The target is a DNA-binding transcriptional regulator of the ArsR family, from Actinomycetes: MLDILHALADPTRMTIVRTLRADLARACGTFPVDVAPSTLTHHFRVLREAGVIHQREDGNRRWTTLRVEDLDARFPSLLDAIINAYDHQITPATASTERAEIA

The starting design is an 82-residue minibinder: SPPPPSEETLRYAVRNLRRRGRYRRIRLERDENGYYRVAIELEDGRRFYIQLYVPRRQAIRAYRIVRRLLEEEEAAAEAAAQ

Structure prediction before any mutation:
């Protein structure tokens, strides 16, 4: 459990995870994040090693998914609770999802 | 641009949907930036997507694969319920 909390304690990693809540699979390089490629690679590693995401090589692209079944089996409702609390804290009723651009 | 997802990648995405609920409707859509995505609506009204980032022909192919995979899951669930 603590590994998941640590993995989610970052705005960029939360953006990645929030994107994957609606997107069942997402190609690397298409996430709405504004960080250097090496920084993004580090964020994926942190999420992957914590068991939050899975990445699949597919041709010359890497696709990312949430490990929803494993997370819900081990920690029922935990991921949704964290994301919902985060969304409530940072998202006004009419806000966009690109907080770095808006702030 | 990224290559289209393989059938195995699409299958993995579809399996991830099953844990979230039963699907009601599937469409091929364009997002606000004009990129194609497969949109899946659950019976509870929630919507989920597979972003494709490919030309129209490849997007239609991916949509057809996802539709087939969802229909296979629904048929299996229907048979088990009977």
């Amino acid at each position: 459990m603590l590994d998941i909390l640590h993995a989610l304690a970052d705005p960029t990693r939360m953006t990645i995870v929030r994107t994957l809540r609606a997107d069942l699979a997402r190609a690397c390089g298409t996430f709405p994040v504004d960080v250097a490629p090496s920084t993004l690679t580090h964020h994926f590693r942190v999420l992957r090693e914590a068991g939050v995401i899975h990445q699949r090589e597919d041709g010359n692209r890497r696709w990312t998914t949430l490990r929803v079944e494993d997370l819900d089996a081990r920690f029922p409702s935990l991921l949704d609770a964290i994301i919902n609390a985060y969304d409530h804290q940072i998202t006004p009723a009419t806000a966009s999802t690109e907080r770095a651009e808006i702030a | 641009s990224p290559p289209p997802p393989s059938e195995e990648t699409l299958r993995y995405a579809v399996r991830n949907l099953r844990r979230r609920g039963r699907y009601r409707r599937i469409r091929l859509e364009r997002d606000e930036n004009g990129y194609y995505r497969v949109a899946i609506e659950l019976e509870d009204g929630r919507r989920f997507y597979i972003q494709l980032y490919v030309p129209r022909r490849q997007a239609i192919r991916a949509y057809r694969i996802v539709r087939r995979l969802l229909e296979e899951e629904e048929a299996a669930a229907e048979a088990a319920a009977q």

The site spans target strands and neighbouring loops. The binder's first helix lies across it, its third strand runs alongside target Ala22 to Arg26, and both meet target Leu24. All structures and binding outcomes here are computational estimates, and none has been measured. Each design mutates the baseline, the best binder so far.

## Design 1

Leucine goes in place of helix residue Tyr12, which rests on target His54 and Thr65, and valine in place of second-strand Ile40, which grazes target Leu24. Predicted binding is judged about equal to the baseline, which stays. Leu12 only brushes the target and Val40 makes no lasting contact, so neither original side chain seems essential.

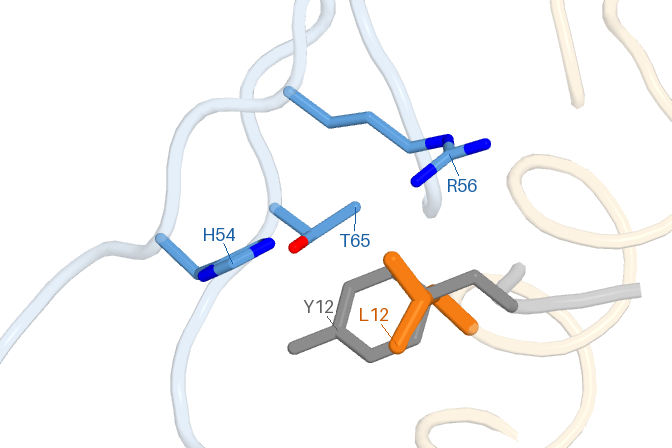
Leucine in place of Tyr12 near target His54, Arg56 and Thr65, with the old side chain gray, the new one orange and target residues blue. Throughout, dashed lines are the polar contacts of just the one model drawn; some don't hold up in repeat predictions, and the text doesn't count them.

## Design 2

This design has aspartate in place of helix residue Thr9, which hydrogen-bonds to target Asp58 and touches Trp63, and phenylalanine in place of third-strand Gln51, which lies against target Arg26. Together they are predicted to impair binding severely and are dropped. No reliable binding arrangement emerges. Repulsion from target Asp58 may contribute.

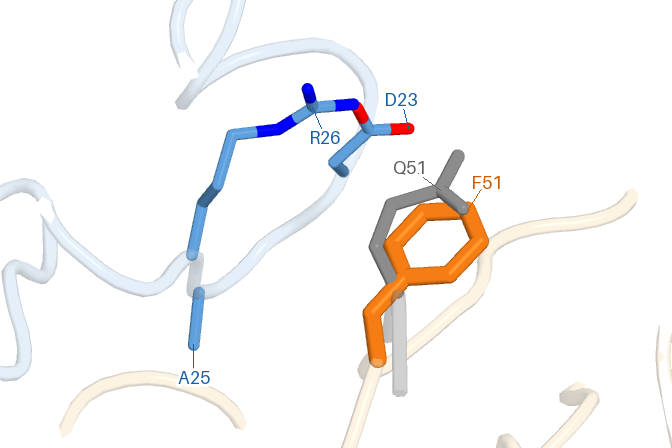
Phenylalanine in place of Gln51, with target Asp23, Ala25 and Arg26.

## Design 3

Arginine goes in place of helix residue Glu8, which skims target Arg56, and tryptophan in place of strand residue Tyr49, whose backbone pairs with target Ala22 and Leu24. A large loss in affinity is expected, so the baseline stands. The binder cannot be placed with confidence, leaving the cause unclear.

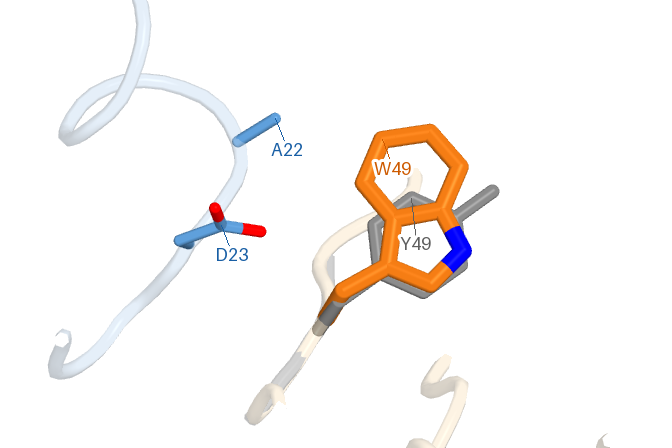
Tryptophan in place of Tyr49, laid onto the baseline pose beside target Ala22 and Asp23.

## Design 4

The helix takes tyrosine in place of Thr9, the partner of target Asp58 and Trp63, and glutamine in place of Asn16, which hydrogen-bonds to the backbone of target Leu66. Modelled binding is judged worse, and neither is kept. Tyr9 reaches target Ala25, Arg56, Trp63 and Thr65, while Gln16 bonds to the target backbone at Val68 and Glu69. These contacts may not repay the lost bonds to Asp58 and Leu66.

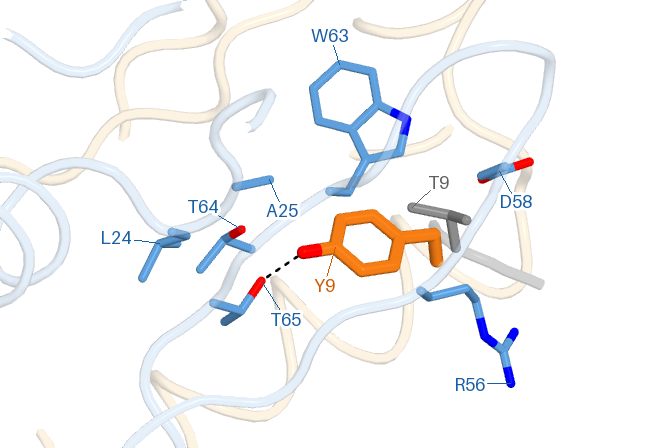
Tyrosine in place of Thr9, with target Ala25, Arg56, Asp58, Trp63 and Thr65.

## Design 5

The only mutation is tyrosine in place of Ala13, a helix residue touching target Leu24. In this binder it is predicted to impair binding greatly, and it is set aside. No dependable pose is found, perhaps because the interface as currently arranged cannot accommodate the ring.

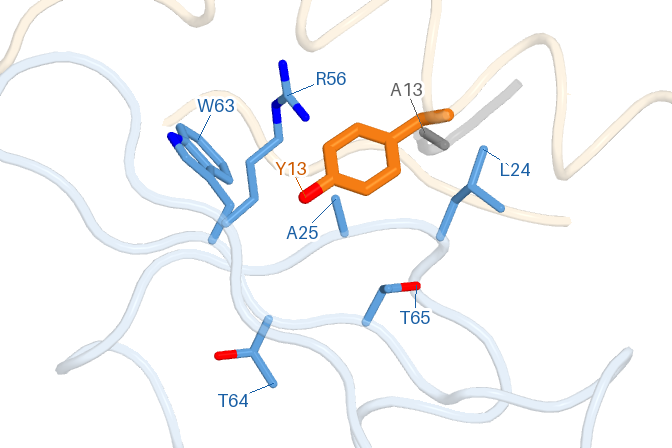
Tyrosine in place of Ala13, with target Leu24, Ala25, Trp63 and Thr65.

## Design 6

Aspartate in place of Thr9 now comes alone, at the contact with target Asp58 and Trp63. The binder is expected to lose affinity, so threonine stays. The pose is uncertain, but a carboxylate would plausibly repel target Asp58 where a hydroxyl donates a hydrogen bond.

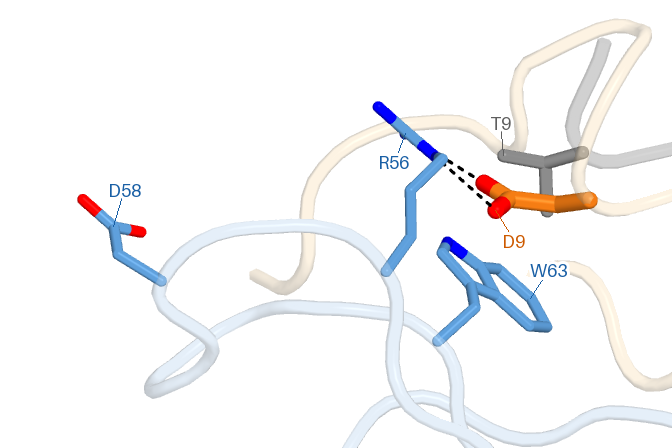
Aspartate in place of Thr9, with target Arg56, Asp58 and Trp63.

## Design 7

Tyrosine goes in place of Phe48, a third-strand residue lying against target Arg21, Ala22 and Leu24. Computed binding is judged roughly equivalent, and the baseline is unchanged. Tyr48 retains the contact with target Leu24, which may be the one that matters here.

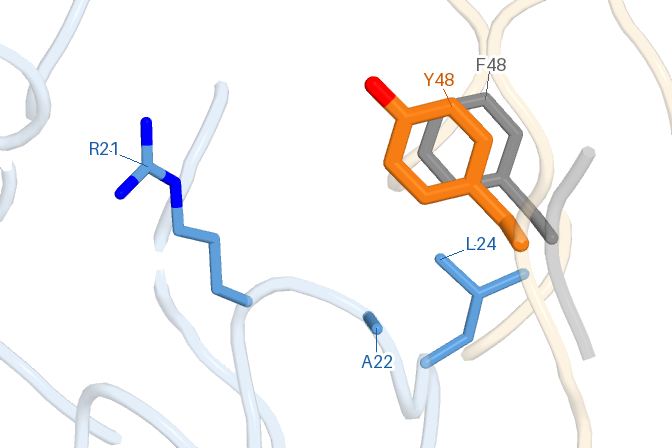
Tyrosine in place of Phe48, with target Arg21, Ala22 and Leu24.

## Design 8

The loop after the third strand takes glycine in place of Tyr53, which hydrogen-bonds to target Arg26 and touches Thr30. The mutation improves predicted binding and enters the baseline. The Gly53 backbone bonds to target Arg61, and binder Gln51 gains backbone pairing with target Ala25 and Ala27. Removing the ring and freeing the backbone probably lets the strands pair further along.

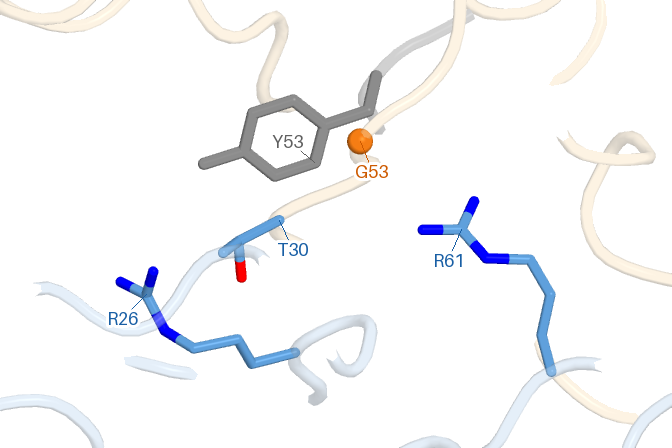
Glycine in place of Tyr53, with target Arg26, Thr30 and Arg61.

## Design 9

Tyrosine goes in place of Ala13, which touches target Leu24, and leucine in place of Asn16, which in this baseline bonds to that residue's backbone. A gain in affinity is expected, and both are carried forward. Tyr13 nestles among target Leu24, Ala25, Trp63 and Thr65, and Leu16 meets Leu24, likely burying more nonpolar surface. Since the same tyrosine fares badly in design 5, it appears to depend on binder Leu16, Gly53 or both.

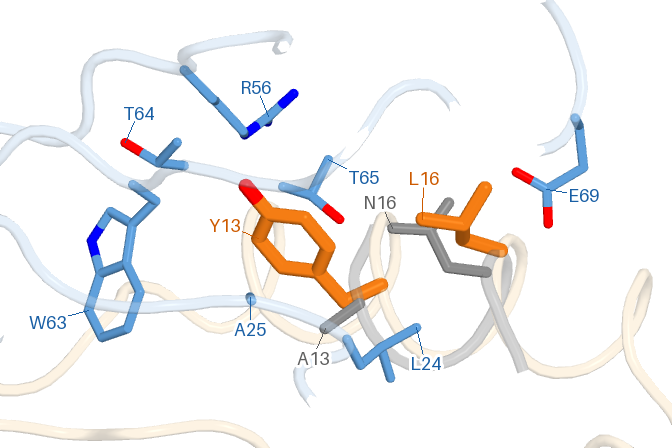
Tyrosine in place of Ala13 and leucine in place of Asn16, with target Leu24, Ala25, Trp63 and Thr65.

## Design 10

Asparagine goes in place of Pro3, an N-terminal loop residue against target Arg61, and methionine in place of Phe48, now only grazing target Arg21, Ala22 and Leu24. Predicted binding is judged better, making this the baseline. Asn3 hydrogen-bonds to target Asn60, and Met48 settles on target Leu24. Binder Arg20 also gains contact with target Leu24 and a bond to the Leu66 backbone. Flexible methionine may fit more closely, though either mutation could be responsible.

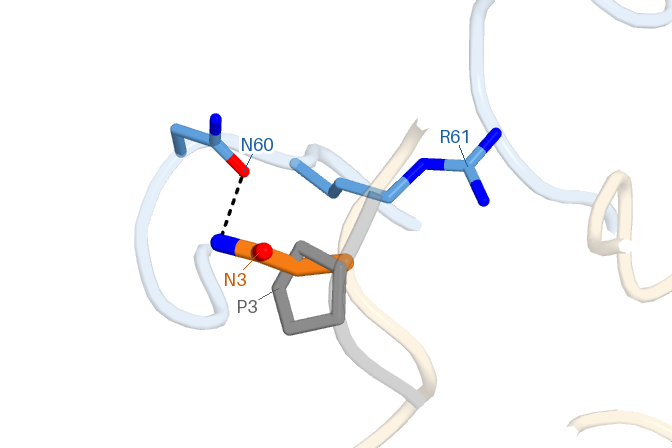
Asparagine in place of Pro3, with target Asn60 and Arg61.

## Design 11

The third strand takes tyrosine in place of both Met48 and Ile50, each in contact with target Leu24. The pair sharply impairs modelled binding and is discarded. Tyr48 hardly reaches the target, Tyr50 touches target Leu24 and Ala25, and binder Arg20 loses its hold on target Leu24 and Leu66. The rings may disturb the close fit there.

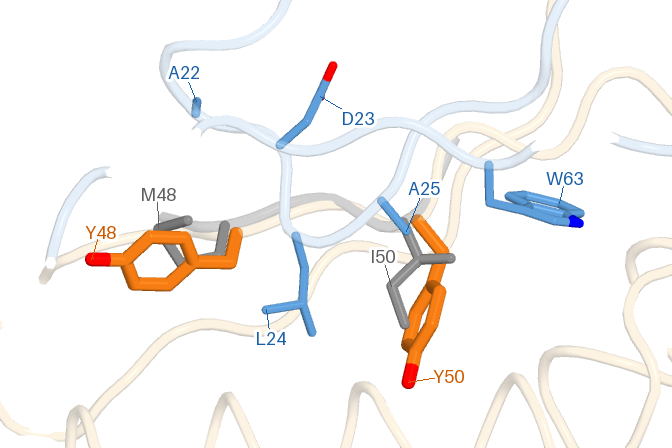
Tyrosine in place of Met48 and Ile50, with target Ala22, Leu24, Ala25 and Trp63.

## Design 12

Tryptophan goes in place of Leu17, a helix residue resting on target Leu24. Affinity is expected to fall far below the baseline, so leucine stays. Trp17 still touches Leu24, but binder Leu16 and Arg20 no longer do, suggesting that the bulky indole crowds out its neighbours.

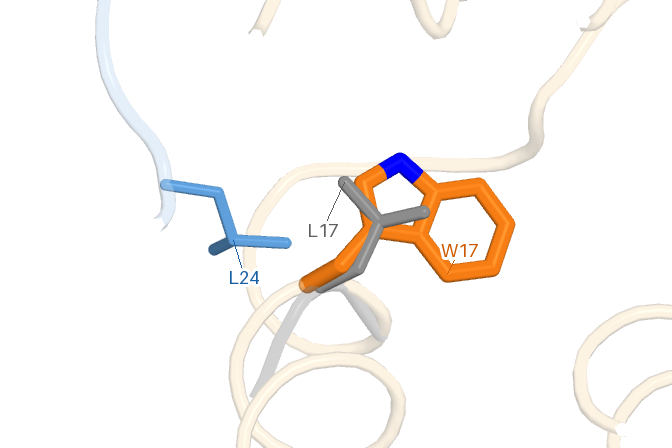
Tryptophan in place of Leu17, with target Leu24.

## Design 13

Phenylalanine goes in place of Tyr12, now against target His54 and Arg56, and isoleucine in place of loop residue Val54, which brushes target Arg61. Predicted binding is judged much the same, and neither is adopted. Both keep their predecessors' contacts, so the Tyr12 hydroxyl looks dispensable.

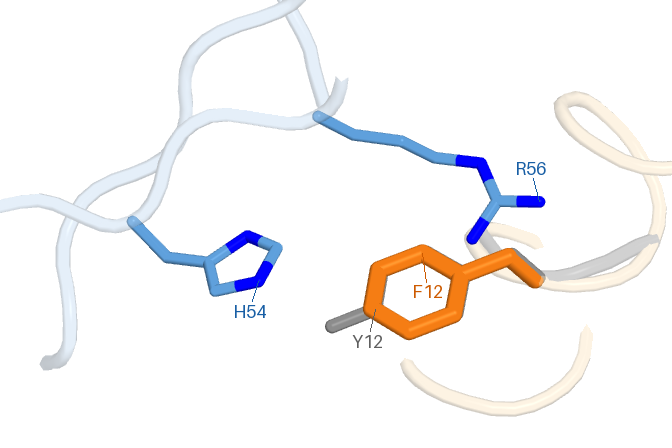
Phenylalanine in place of Tyr12, with target His54 and Arg56.

## Design 14

This design has lysine in place of Arg20 and tyrosine in place of Gln51. From the helix, Arg20 bonds to the target backbone at Asp23 and Leu66, touches Leu24 and forms a salt bridge with Glu69. Gln51 pairs with target Ala25 and Ala27 and touches Arg26. The mutations impair computed binding and are dropped. Tyr51 preserves the pairing, while Lys20 keeps the salt bridge without the backbone bonds, suggesting that charge alone cannot replace arginine's branched hydrogen-bonding group.

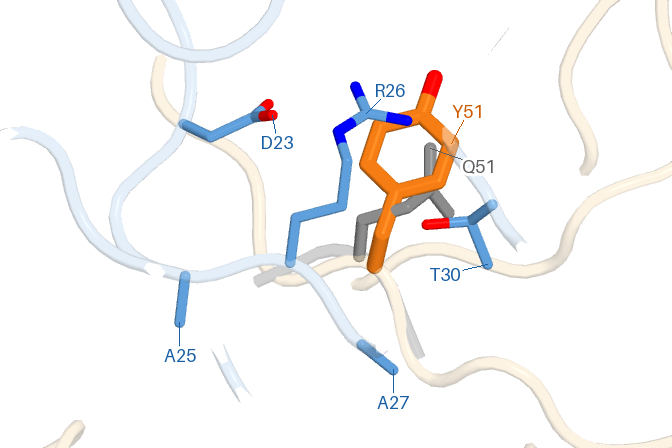
Tyrosine in place of Gln51, with target Asp23, Ala25, Arg26 and Ala27.

## Design 15

Alanine goes in place of Leu16, which covers target Leu24, and glutamate in place of loop residue Leu52, whose backbone bonds to target Arg61. A large loss in affinity is predicted, and the baseline holds. No trustworthy pose is available to explain it. Lost nonpolar cover and a poorly placed charge are both possible.

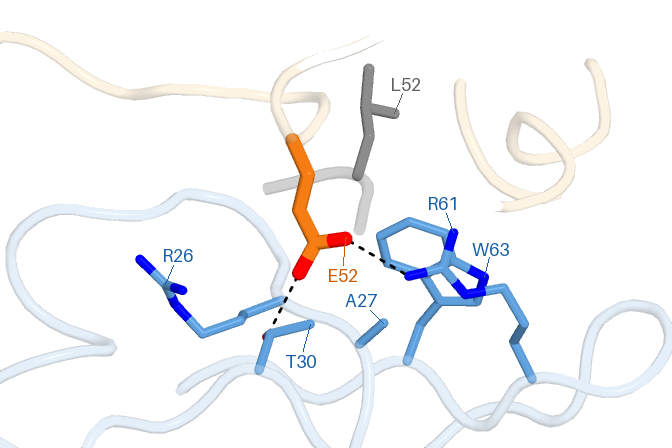
Glutamate in place of Leu52, with target Ala27, Arg61 and Trp63.

## Design 16

Aspartate goes in place of Asn3, the partner of target Asn60, and asparagine in place of Arg20, which links target Asp23, Leu24, Leu66 and Glu69. Modelled binding is judged worse, and neither is retained. The Asp3 backbone bonds to target Arg61, while Asn20 only hydrogen-bonds to target Glu69. Asparagine's shorter reach and lack of charge may contribute.

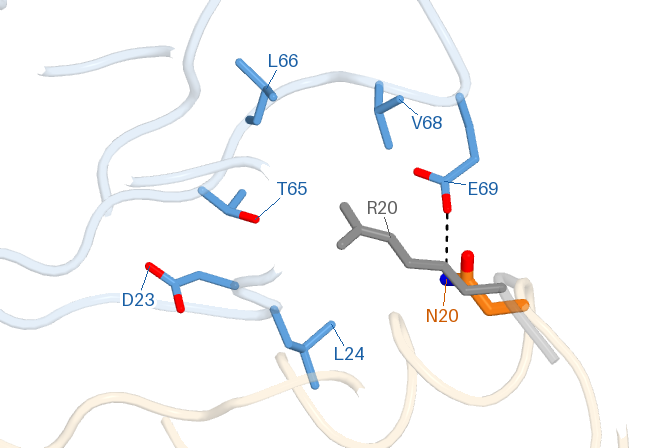
Asparagine in place of Arg20, with target Asp23, Leu24, Leu66 and Glu69.

## Design 17

Isoleucine goes in place of Tyr13, which sits among target Leu24, Ala25, Trp63 and Thr65. The mutation is predicted to impair binding, so tyrosine stays. Ile13 keeps the other contacts but misses Thr65, and binder Arg20 loses its bond to target Leu66. In this baseline, the longer ring seems to fill the space better.

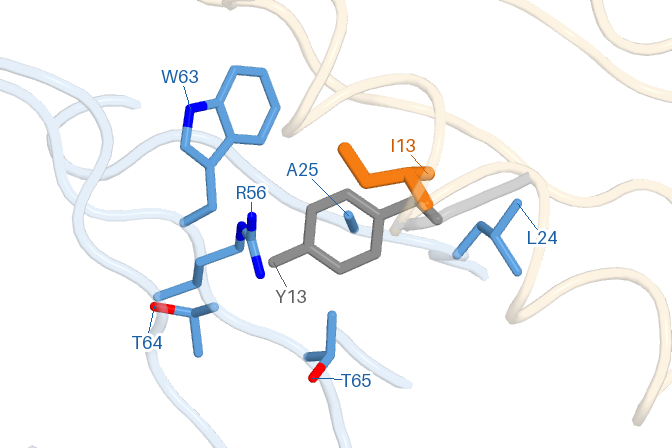
Isoleucine in place of Tyr13, with target Leu24, Ala25, Trp63 and Thr65.

## Final design

The best binder is design 10: SPNPPSEETLRYYVRLLRRRGRYRRIRLERDENGYYRVAIELEDGRRMYIQLGVPRRQAIRAYRIVRRLLEEEEAAAEAAAQ

It carries the new residues Asn3, Tyr13, Leu16, Met48 and Gly53. It is predicted to bind far better than the starting design, with a confidently modelled interface.

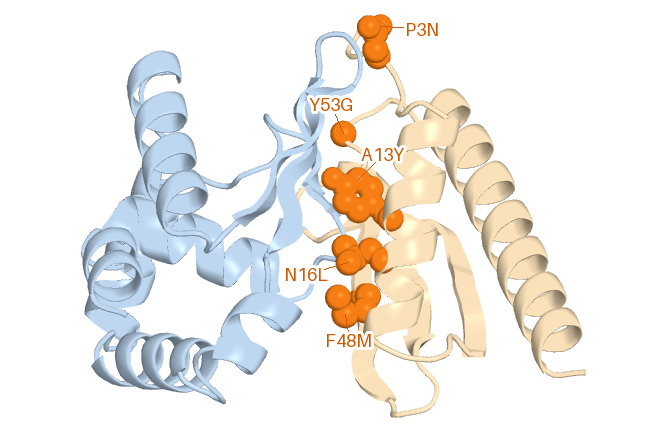
The whole final complex, with the target pale blue, the binder pale orange and side chains that differ from the start as orange spheres.

## What the target wants

The predictions favor a snug nonpolar cluster around target Leu24, built from binder Leu16, Leu17, Met48 and Ile50. Binder Tyr13 extends it to target Trp63 and Thr65, but is favored only in designs that also have Leu16 and Gly53. Glycine at 53 appears to help the strand bearing Tyr49 and Gln51 pair with the target backbone.

Around this core, the favored designs keep a small hydroxyl side chain at binder position 9 for target Asp58, and arginine at 20 to reach both target Glu69 and the target backbone. Asparagine at 3 may help through target Asn60, while binder position 12 tolerates leucine or phenylalanine.

The predictions disfavor aspartate at binder position 9, tryptophan at 17 and isoleucine in place of Tyr13. Aromatic residues at 50 or 51, tryptophan at 49, arginine at 8, tyrosine at 9, alanine or glutamine at 16, shorter residues at 20 and glutamate at 52 also warrant caution, though each appears only alongside another mutation.